# Reshaping a minibinder against a TraB/GumN family protein

The target, a TraB/GumN family protein from Sphingomonadales: MQLLKSLARAAGTIALMFTGGCASADADPQFAAAPAHTGPALWKLADEDTTIYLFGTVHALPSDVDWYDGHIAAAFEESDELVTEIAMDDQLALTQALTGSAMLADGQSLRDLMMPEDRKEYEQAMIDLGLPPGALDPVEPWYAAMNLSVLPLMQAGIDPAAGVDMTLTRAGANKRKDALETLEEQVALFDDMPISAQLTFLDATVEAVPQAAKSLRELIDLWVVGDAVGLAAKMNEGLEDPALYQRLLIDRNANWAGWIEHRLAEPGTVFIAVGAGHLAGDGSVQEQLAKRGYKVERVH

The starting binder, 69 residues long: GKDSPISLIAVILIANPDLIKLFKDVPEAIYDELKKKAKDSDDDEESEVFKDFKEFFKIFLDLFGIDDF

Structure prediction before any mutation:
């Protein structure tokens, strides 16, 4: 039964690609060149006085990727409000609270929490990145994992602070700003996990370090041609743990669908920009909105 | 290469430029706290922890392209 379900899903995916208005029946969408007309995907939800655009982002782009095409730009320019996953005020008290969440208690050391096999792999990854193996000993496993996720991208010349978010922030300087979550809420997704779960996350991070830059480039190639299904599948392959998939994607998408439902009660045009993994696949924001009786349509 | 959940999670977590403070301001606060502990203690382990974290902090700032902090 499981094998037959897998074959049916594969066939359905291929049929959806071709029936969804794909112009080329002979091209594999995952390897298609990025034509100027396809651009990143965009969805729309509207009633009589409210329009909400949903845009999936990938935020570590080379500068020569042209993604801000006429359709995306037009939707963004007509929007009165830009909504992102988080907004963070520059507050000293917030930084100090987050620092406390990121640090282990006095007398604890990160490497002492690891099983010997995991510690050996971790130490080698630190050395390969040019770091002392003990450099992150004072910090919690989740915070170590976040840093090890970023460092190989930066060493490959991929700037995680550049790209889509910088362009939208600059173009939307005069727009109203709002956010779906706080930084504390996003940090809590990880910091509230038991230490054993955080260590499992860190071990998976360590294993991924050698391929991190290549994996990101593959995601960018899918995103820039508007292959939202392929992008989401690629991003979600690494979330094979159902509890992490539920925690990091499905539960948040459900909360965001509730936020969107509340926002529809007020007039205006809203541009929502979130990580592209939230906007396709099982439990996507669009699927959560459909369960609430709303129609979300792809418009680019 | 196998696609890793960590690479995908890192893309999600870095999707918002406001997260840069988690990777700059928090490491700076940790550096300051570890520096203070190393000065207040004659414990060689705390001095070595500070030295090792300092190397991380320097490399991270250089890689992040924030050499004017």
């Amino acid at each position: 039964m499981q094998l037959l379900k897998s074959l049916a899903r594969a066939a359905g995916t291929i049929a959806l690609m071709f029936t969804g208005g794909c112009a080329s029946a002979d091209a594999d969408p995952q390897f298609a060149a990025a034509p100027a007309h396809t651009g990143p995907a965009l969805w729309k939800l509207a009633d009589e006085d409210t329009t909400i655009y949903l845009f999936g982002t990938v935020h570590a782009l080379p500068s020569d990727v042209d993604w801000y095409d006429g359709h995306i730009a037009a939707a963004f320019e007509e929007s009165d409000e830009l909504v992102t996953e988080i907004a963070m005020d520059d507050q000293l008290a917030l930084t100090q609270a987050l620092t406390g969440s990121a640090m282990l208690a006095d007398g604890q050391s990160l490497r002492d929490l690891m099983m010997p096999e995991d510690r050996k792999e971790y130490e080698q990854a630190m050395i390969d990145l040019g770091l002392p193996p003990g450099a992150l000993d004072p910090v919690e496993p989740w915070y170590a994992a976040m840093n090890l996720s970023v460092l190989p991208l930066m060493q490959a010349g991929i700037d995680p602070a550049a790209g889509v978010d910088m362009t939208l922030t600059r173009a939307g300087a005069n727009k109203r700003k709002d956010a779906l979550e706080t930084l504390e809420e996003q940090v809590a997704l990880f910091d509230d996990m038991p230490i054993s779960a955080q260590l499992t996350f860190l071990d998976a991070t360590v294993e991924a370090v050698p391929q991190a830059a290549k994996s990101l480039r593959e995601l960018i190639d899918l995103w820039v041609v508007g292959d939202a299904v392929g992008l989401a599948a690629k991003m979600n392959e690494g979330l094979e743990d159902p509890a992490l998939y539920q925690r990091l994607l499905i539960d948040r998408n459900a909360n965001w669908a509730g936020w969107i439902e509340h926002r529809l009660a007020e007039p205006g045009t809203v541009f929502i920009a979130v990580g592209a993994g939230h906007l396709a696949g099982d439990g996507s924001v669009q699927e959560q909105l459909a369960k609430r009786g709303y129609k979300v349509e792809r418009v680019h | 290469g196998k696609d890793s959940p960590i690479s995908l999670i890192a893309v999600i977590l870095i999707a918002n430029p406001d997260l840069i403070k988690l990777f700059k301001d928090v490491p700076e606060a940790i550096y300051d706290e570890l520096k203070k502990k190393a000065k207040d203690s004659d414990d060689d382990e705390e001095s070595e922890v500070f030295k090792d974290f300092k190397e991380f902090f320097k490399i991270f700032l250089d890689l992040f392209g924030i050499d004017d902090f």

The site is largely helical and hydrophobic. The binder's first helix lies near target F190, F201 and M235, its second runs along T99, M103 and Y143, and its third covers L131, L136, L151 and M154. All structures and binding effects here are computed, not measured.

Each mutant is compared with the working design, the best one so far, and its substitutions carry forward only if it replaces that design.

## 1. L13W/P27F

Binder L13 packs against target F190, while P27 only grazes Y143. What do two aromatic rings do here?

Predicted affinity is essentially unchanged. In a shifted pose, W13 meets target M146 and F27 reaches L136, Y143 and N147. Contacts lost elsewhere may offset these gains.

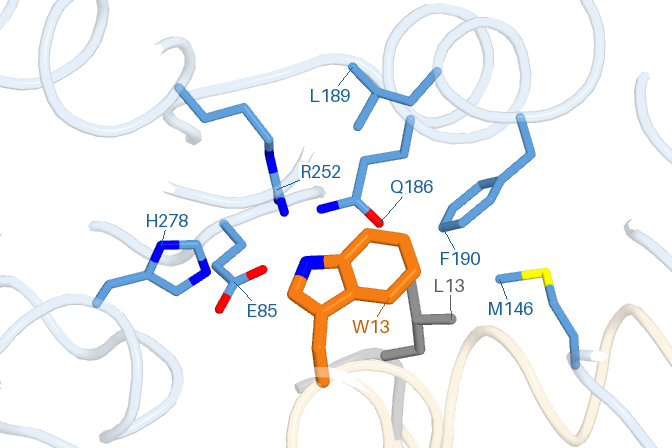
L13W near target M146 and F190, with the old side chain gray, the new one orange and target residues blue. Only one of the repeated predictions is pictured each time, with dashes for its possible hydrogen bonds; some don't hold up in repeat predictions, and the text doesn't count them.

## 2. I12R/V26S/F69Y

Binder I12 rests on target M235, V26 touches T99 and Y143, and F69 has no steady partner. How do more polar replacements fare?

They are predicted to be tolerated, with no gain. R12 makes only glancing contact, and Y69 stays free. S26 hydrogen-bonds to target Y143, perhaps compensating for lost hydrophobic packing.

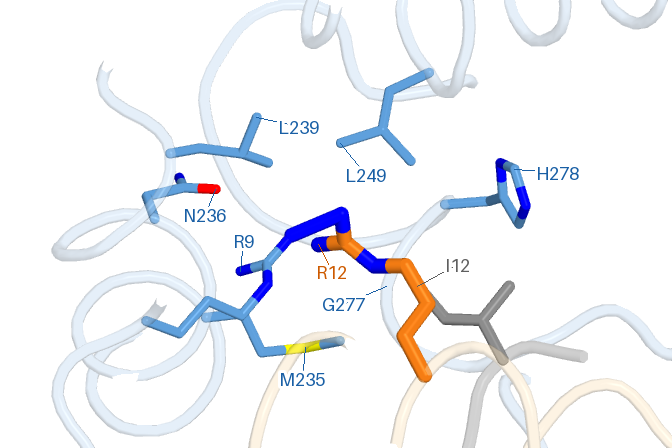
I12R near target M235, N236, L249 and G277.

## 3. F23L/D43S/I66K

Binder F23 packs against target M146, N147 and V150, whereas D43 and I66 make no lasting contact. Does this patch need a ring?

Predicted binding stays about level. L23 keeps target M146 and V150 and adds Y143, so an aliphatic side chain seems sufficient. S43 and K66 remain off the interface.

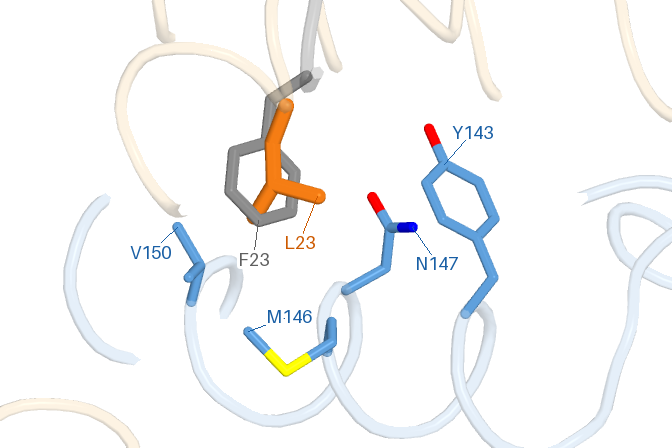
F23L beside target Y143, M146, N147 and V150.

## 4. P5L/I30T

Binder P5 sits against target G238, and I30 against M103. What follows from a more flexible residue at 5 and a smaller, polar one at 30?

Predicted affinity is far lower. L5 moves to target A204, while T30 still touches M103. Lost loop rigidity or poorer hydrophobic packing could be responsible, but this mutant cannot separate them.

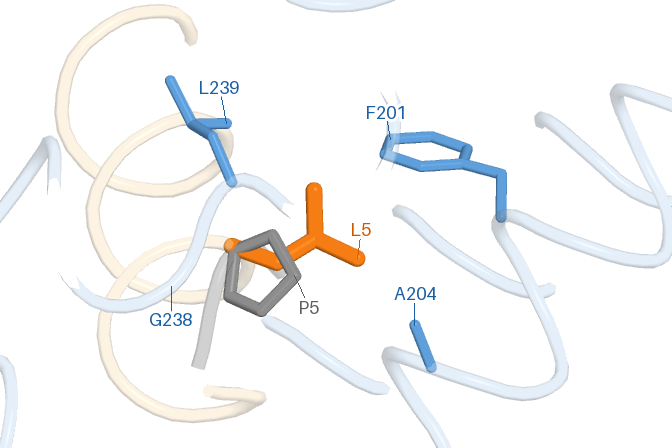
P5L near target F201, A204 and G238.

## 5. A10E/I14A

Binder A10 brushes target S149, and I14 packs against V150. What happens when one gains a charge and the other shrinks?

The pair is predicted to be neutral. The pose shifts, bringing E10 against target M235 and leaving A14 with only faint contacts to H59 and E85. The bulk of I14 appears dispensable.

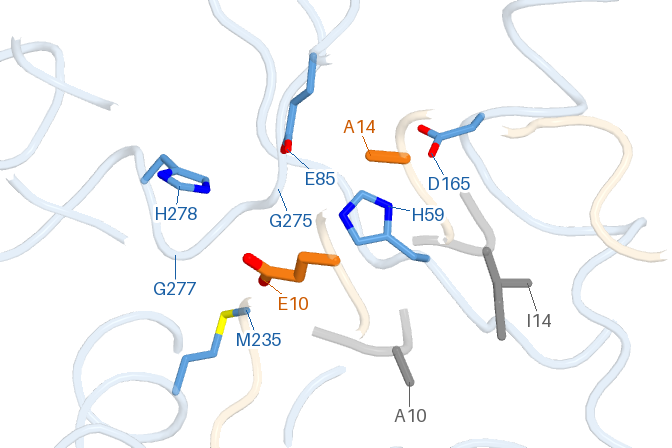
I14A/A10E near target H59, E85 and M235, with the old binder laid onto the new pose.

## 6. I14F/F64Y

Binder I14 touches target V150, and F64 touches M154. How does the interface take larger side chains at both?

Predicted affinity hardly moves. F14 packs against target H59 and L216 and forms a backbone hydrogen bond with H59, while Y64 retains M154. Position 14 seems to accept both small and large residues.

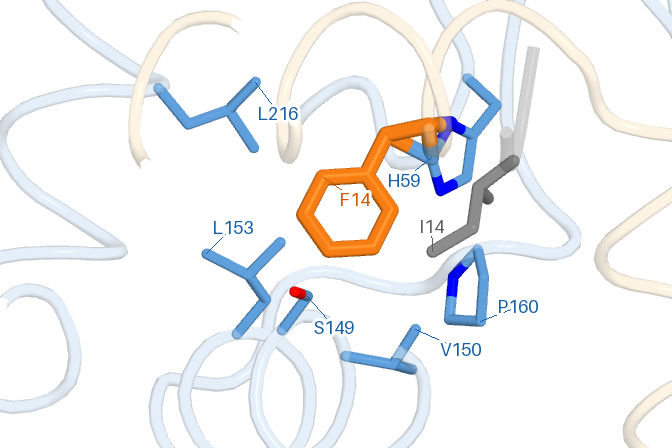
I14F near target H59, V150 and L216.

## 7. K2D/S7A/I30Q

Binder K2 has no steady contact, S7 skims target A208, A212 and S215, and I30 packs against M103. What is the combined effect?

The mutant is a much poorer predicted binder, with no reliable pose to inspect. I30 is the only firm contact altered, and this is its second polar replacement to accompany a large drop. It probably needs to be hydrophobic, though neither mutant isolates it.

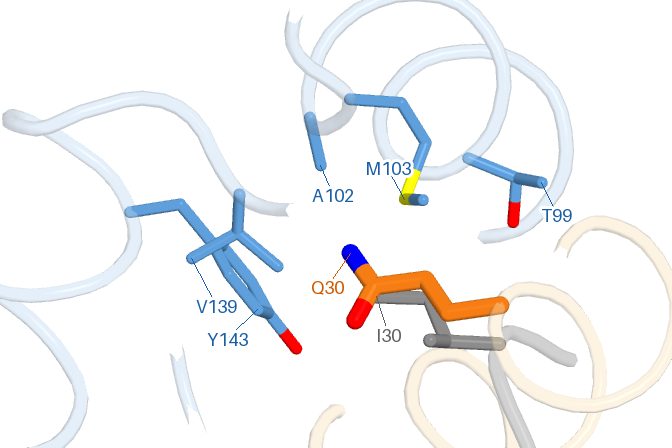
I30Q near target A102, M103, V139 and Y143.

## 8. V26F/F64Y

Binder V26 lies against target T99 and Y143, and F64 against M154. What does a ring at 26 do alongside tyrosine at 64?

The substitutions are predicted to be tolerated without benefit. F26 adds target T95, L98, A102 and V187, and Y64 keeps M154. The contacts do not explain why this wider packing brings no gain.

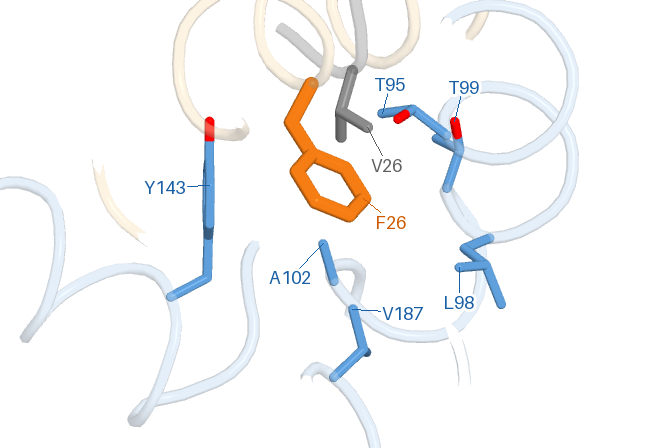
V26F among target T95, L98, T99, A102, Y143 and V187.

## 9. K37F/F56M

Binder K37 forms a salt bridge with target D106, and F56 nestles among L131, L136, N147 and L151. Can other hydrophobic residues stand in?

The pair is predicted to be severely damaging, and no dependable pose emerges. Phenylalanine cannot form a salt bridge, and methionine lacks a broad, flat face. Either loss could matter.

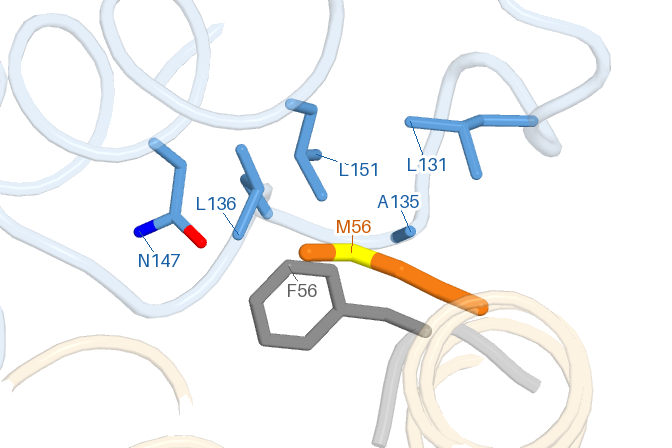
F56M among target L131, L136, N147 and L151.

## 10. D18I/F56T

Binder D18 touches target I86 and M88, while F56 fills the patch around L136 and L151. What comes of adding hydrophobicity at 18 and removing it at 56?

This is predicted to weaken binding. I18 moves to target L183, Q186 and V187, and T56 reaches only L131 and A135. Threonine likely leaves the patch underfilled, although I18 may contribute.

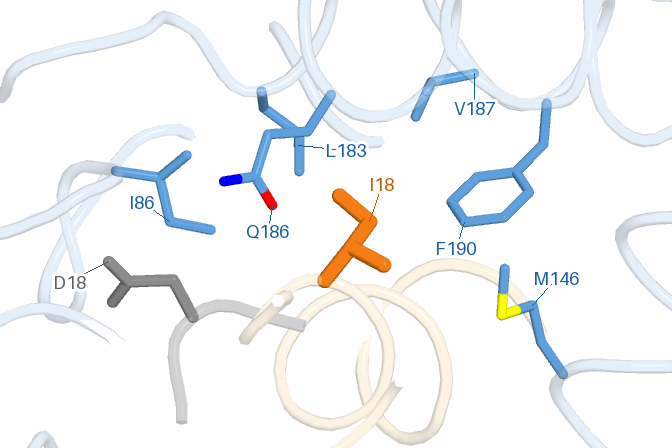
D18I near target I86, L183, Q186 and V187, with the old binder laid onto the new pose.

## 11. I6V/A15P/P27G

Binder I6 packs against target S149, F201 and A204, A15 makes a backbone hydrogen bond to H59, and P27 grazes Y143. How does trimming position 6 while removing one proline and adding another play out?

It is predicted to strengthen binding, and the mutant becomes the working design. V6 meets target S215, K234 and G238, P15 packs against H59 without the hydrogen bond, and G27 bonds to Y143 through its backbone. Binder L8 and I12 gain target L248 and L249. Better seating of the first two helices is a plausible cause, but no single substitution can claim it.

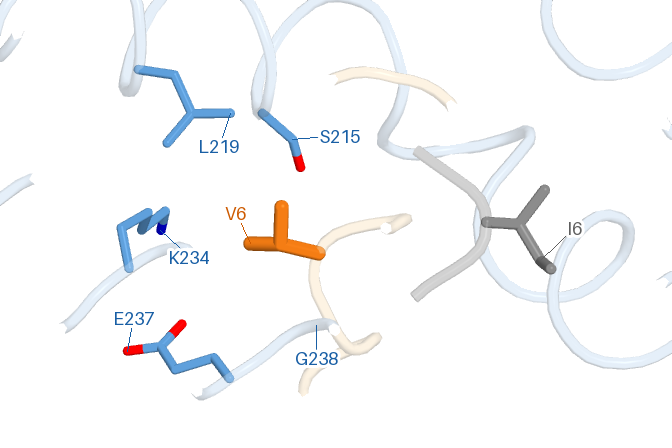
I6V near target S215, K234 and G238, with the old binder laid onto the new pose.

## 12. L8I/E33N/F56H

In the new working design, L8 touches target L239 and L248, E33 touches M103, and F56 occupies its usual patch. What happens with these substitutions, including a polar ring at 56?

They are expected to hurt binding badly. I8 switches to target M235 and N33 keeps M103. H56 hydrogen-bonds to N147 but loses L151. All three mutants replacing F56 fare worse, suggesting that the patch prefers a large, nonpolar ring.

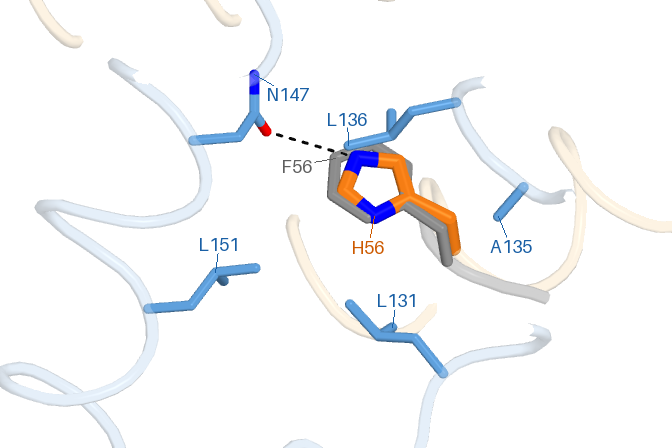
F56H among target L131, A135, L136, N147 and L151.

## 13. D52V/E55W/F64I

Binder D52 touches target P132 and A135, E55 touches P132, and F64 touches M154. How does a less acidic, more hydrophobic third helix fare?

Predicted affinity is lower. All three replacements keep the same partners, so the contacts offer no explanation. Losing surface charges, or the ring that Y64 preserved, might be the cost.

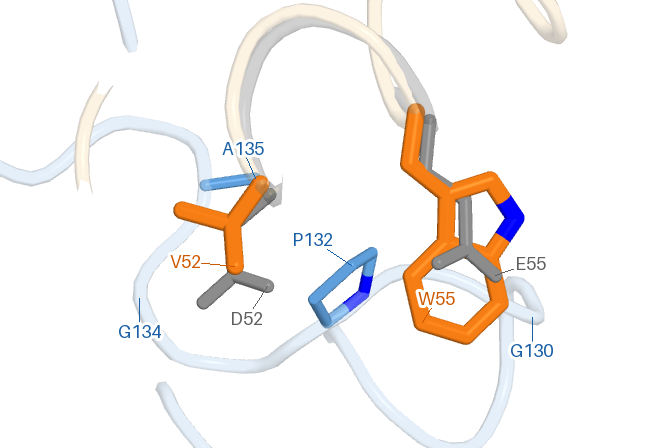
D52V/E55W near target P132 and A135.

## 14. P17V/F23L

Binder P17 now packs against target M166, while F23 touches W142 and M146 and makes a backbone hydrogen bond to Y143. What do valine and leucine do in this setting?

The mutant is a better predicted binder and becomes the working design. V17 meets target Q91. L23 keeps the hydrogen bond and packs against Y143, M146, N147 and V150, while binder N16 gains hydrogen bonds to the backbone of target E85 and I86. Since F23L appeared earlier in a neutral mutant, the gain may come from freeing the loop at 17, or from the combination.

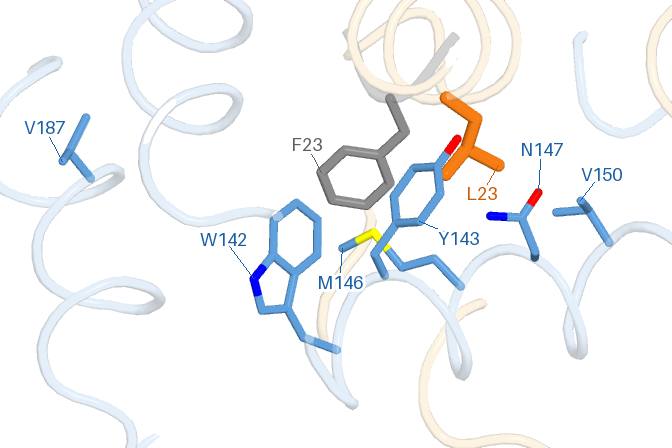
F23L beside target W142, Y143, M146, N147 and V150.

## What the target wants

The best design overall carries I6V/A15P/P17V/F23L/P27G. It has a confidently modelled interface and is a far better predicted binder than the start.

Its sequence: GKDSPVSLIAVILIPNVDLIKLLKDVGEAIYDELKKKAKDSDDDEESEVFKDFKEFFKIFLDLFGIDDF

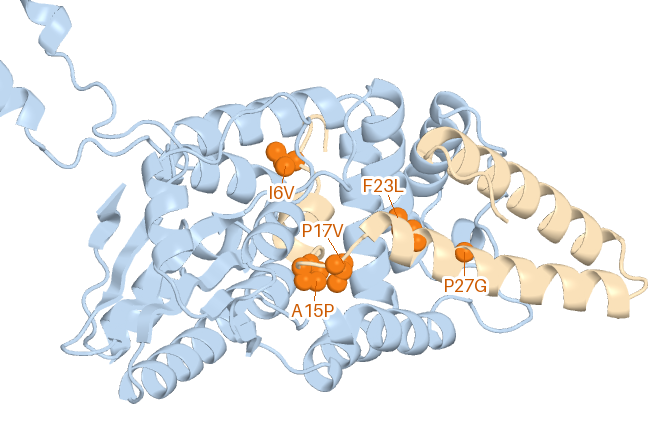
The final complex, with the target pale blue, the binder pale orange and side chains that differ from the start as orange spheres.

The predictions favor hydrophobic anchors on all three binder helices: I9, I12 and L13 against target F201, L239, L248 and L249; L23 and I30 around target Y143 and M103; and phenylalanine at 56 against target L131 and L136. A ring at 64, beside target M154, also seems worth keeping.

Polar contacts complete the modelled interface, with binder K37 pairing with target D106, N16 bonding to the backbone of E85 and I86, and the backbone at 23 and 27 bonding to Y143. Positions 14 and 26 accept varied sizes, but extra bulk brings no predicted gain.

The predictions argue against polar residues at 30, replacing F56, and making the acidic edge of the third helix hydrophobic, and they suggest caution over losing P5 or K37. Because every mutant combines substitutions, each of these preferences remains an inference.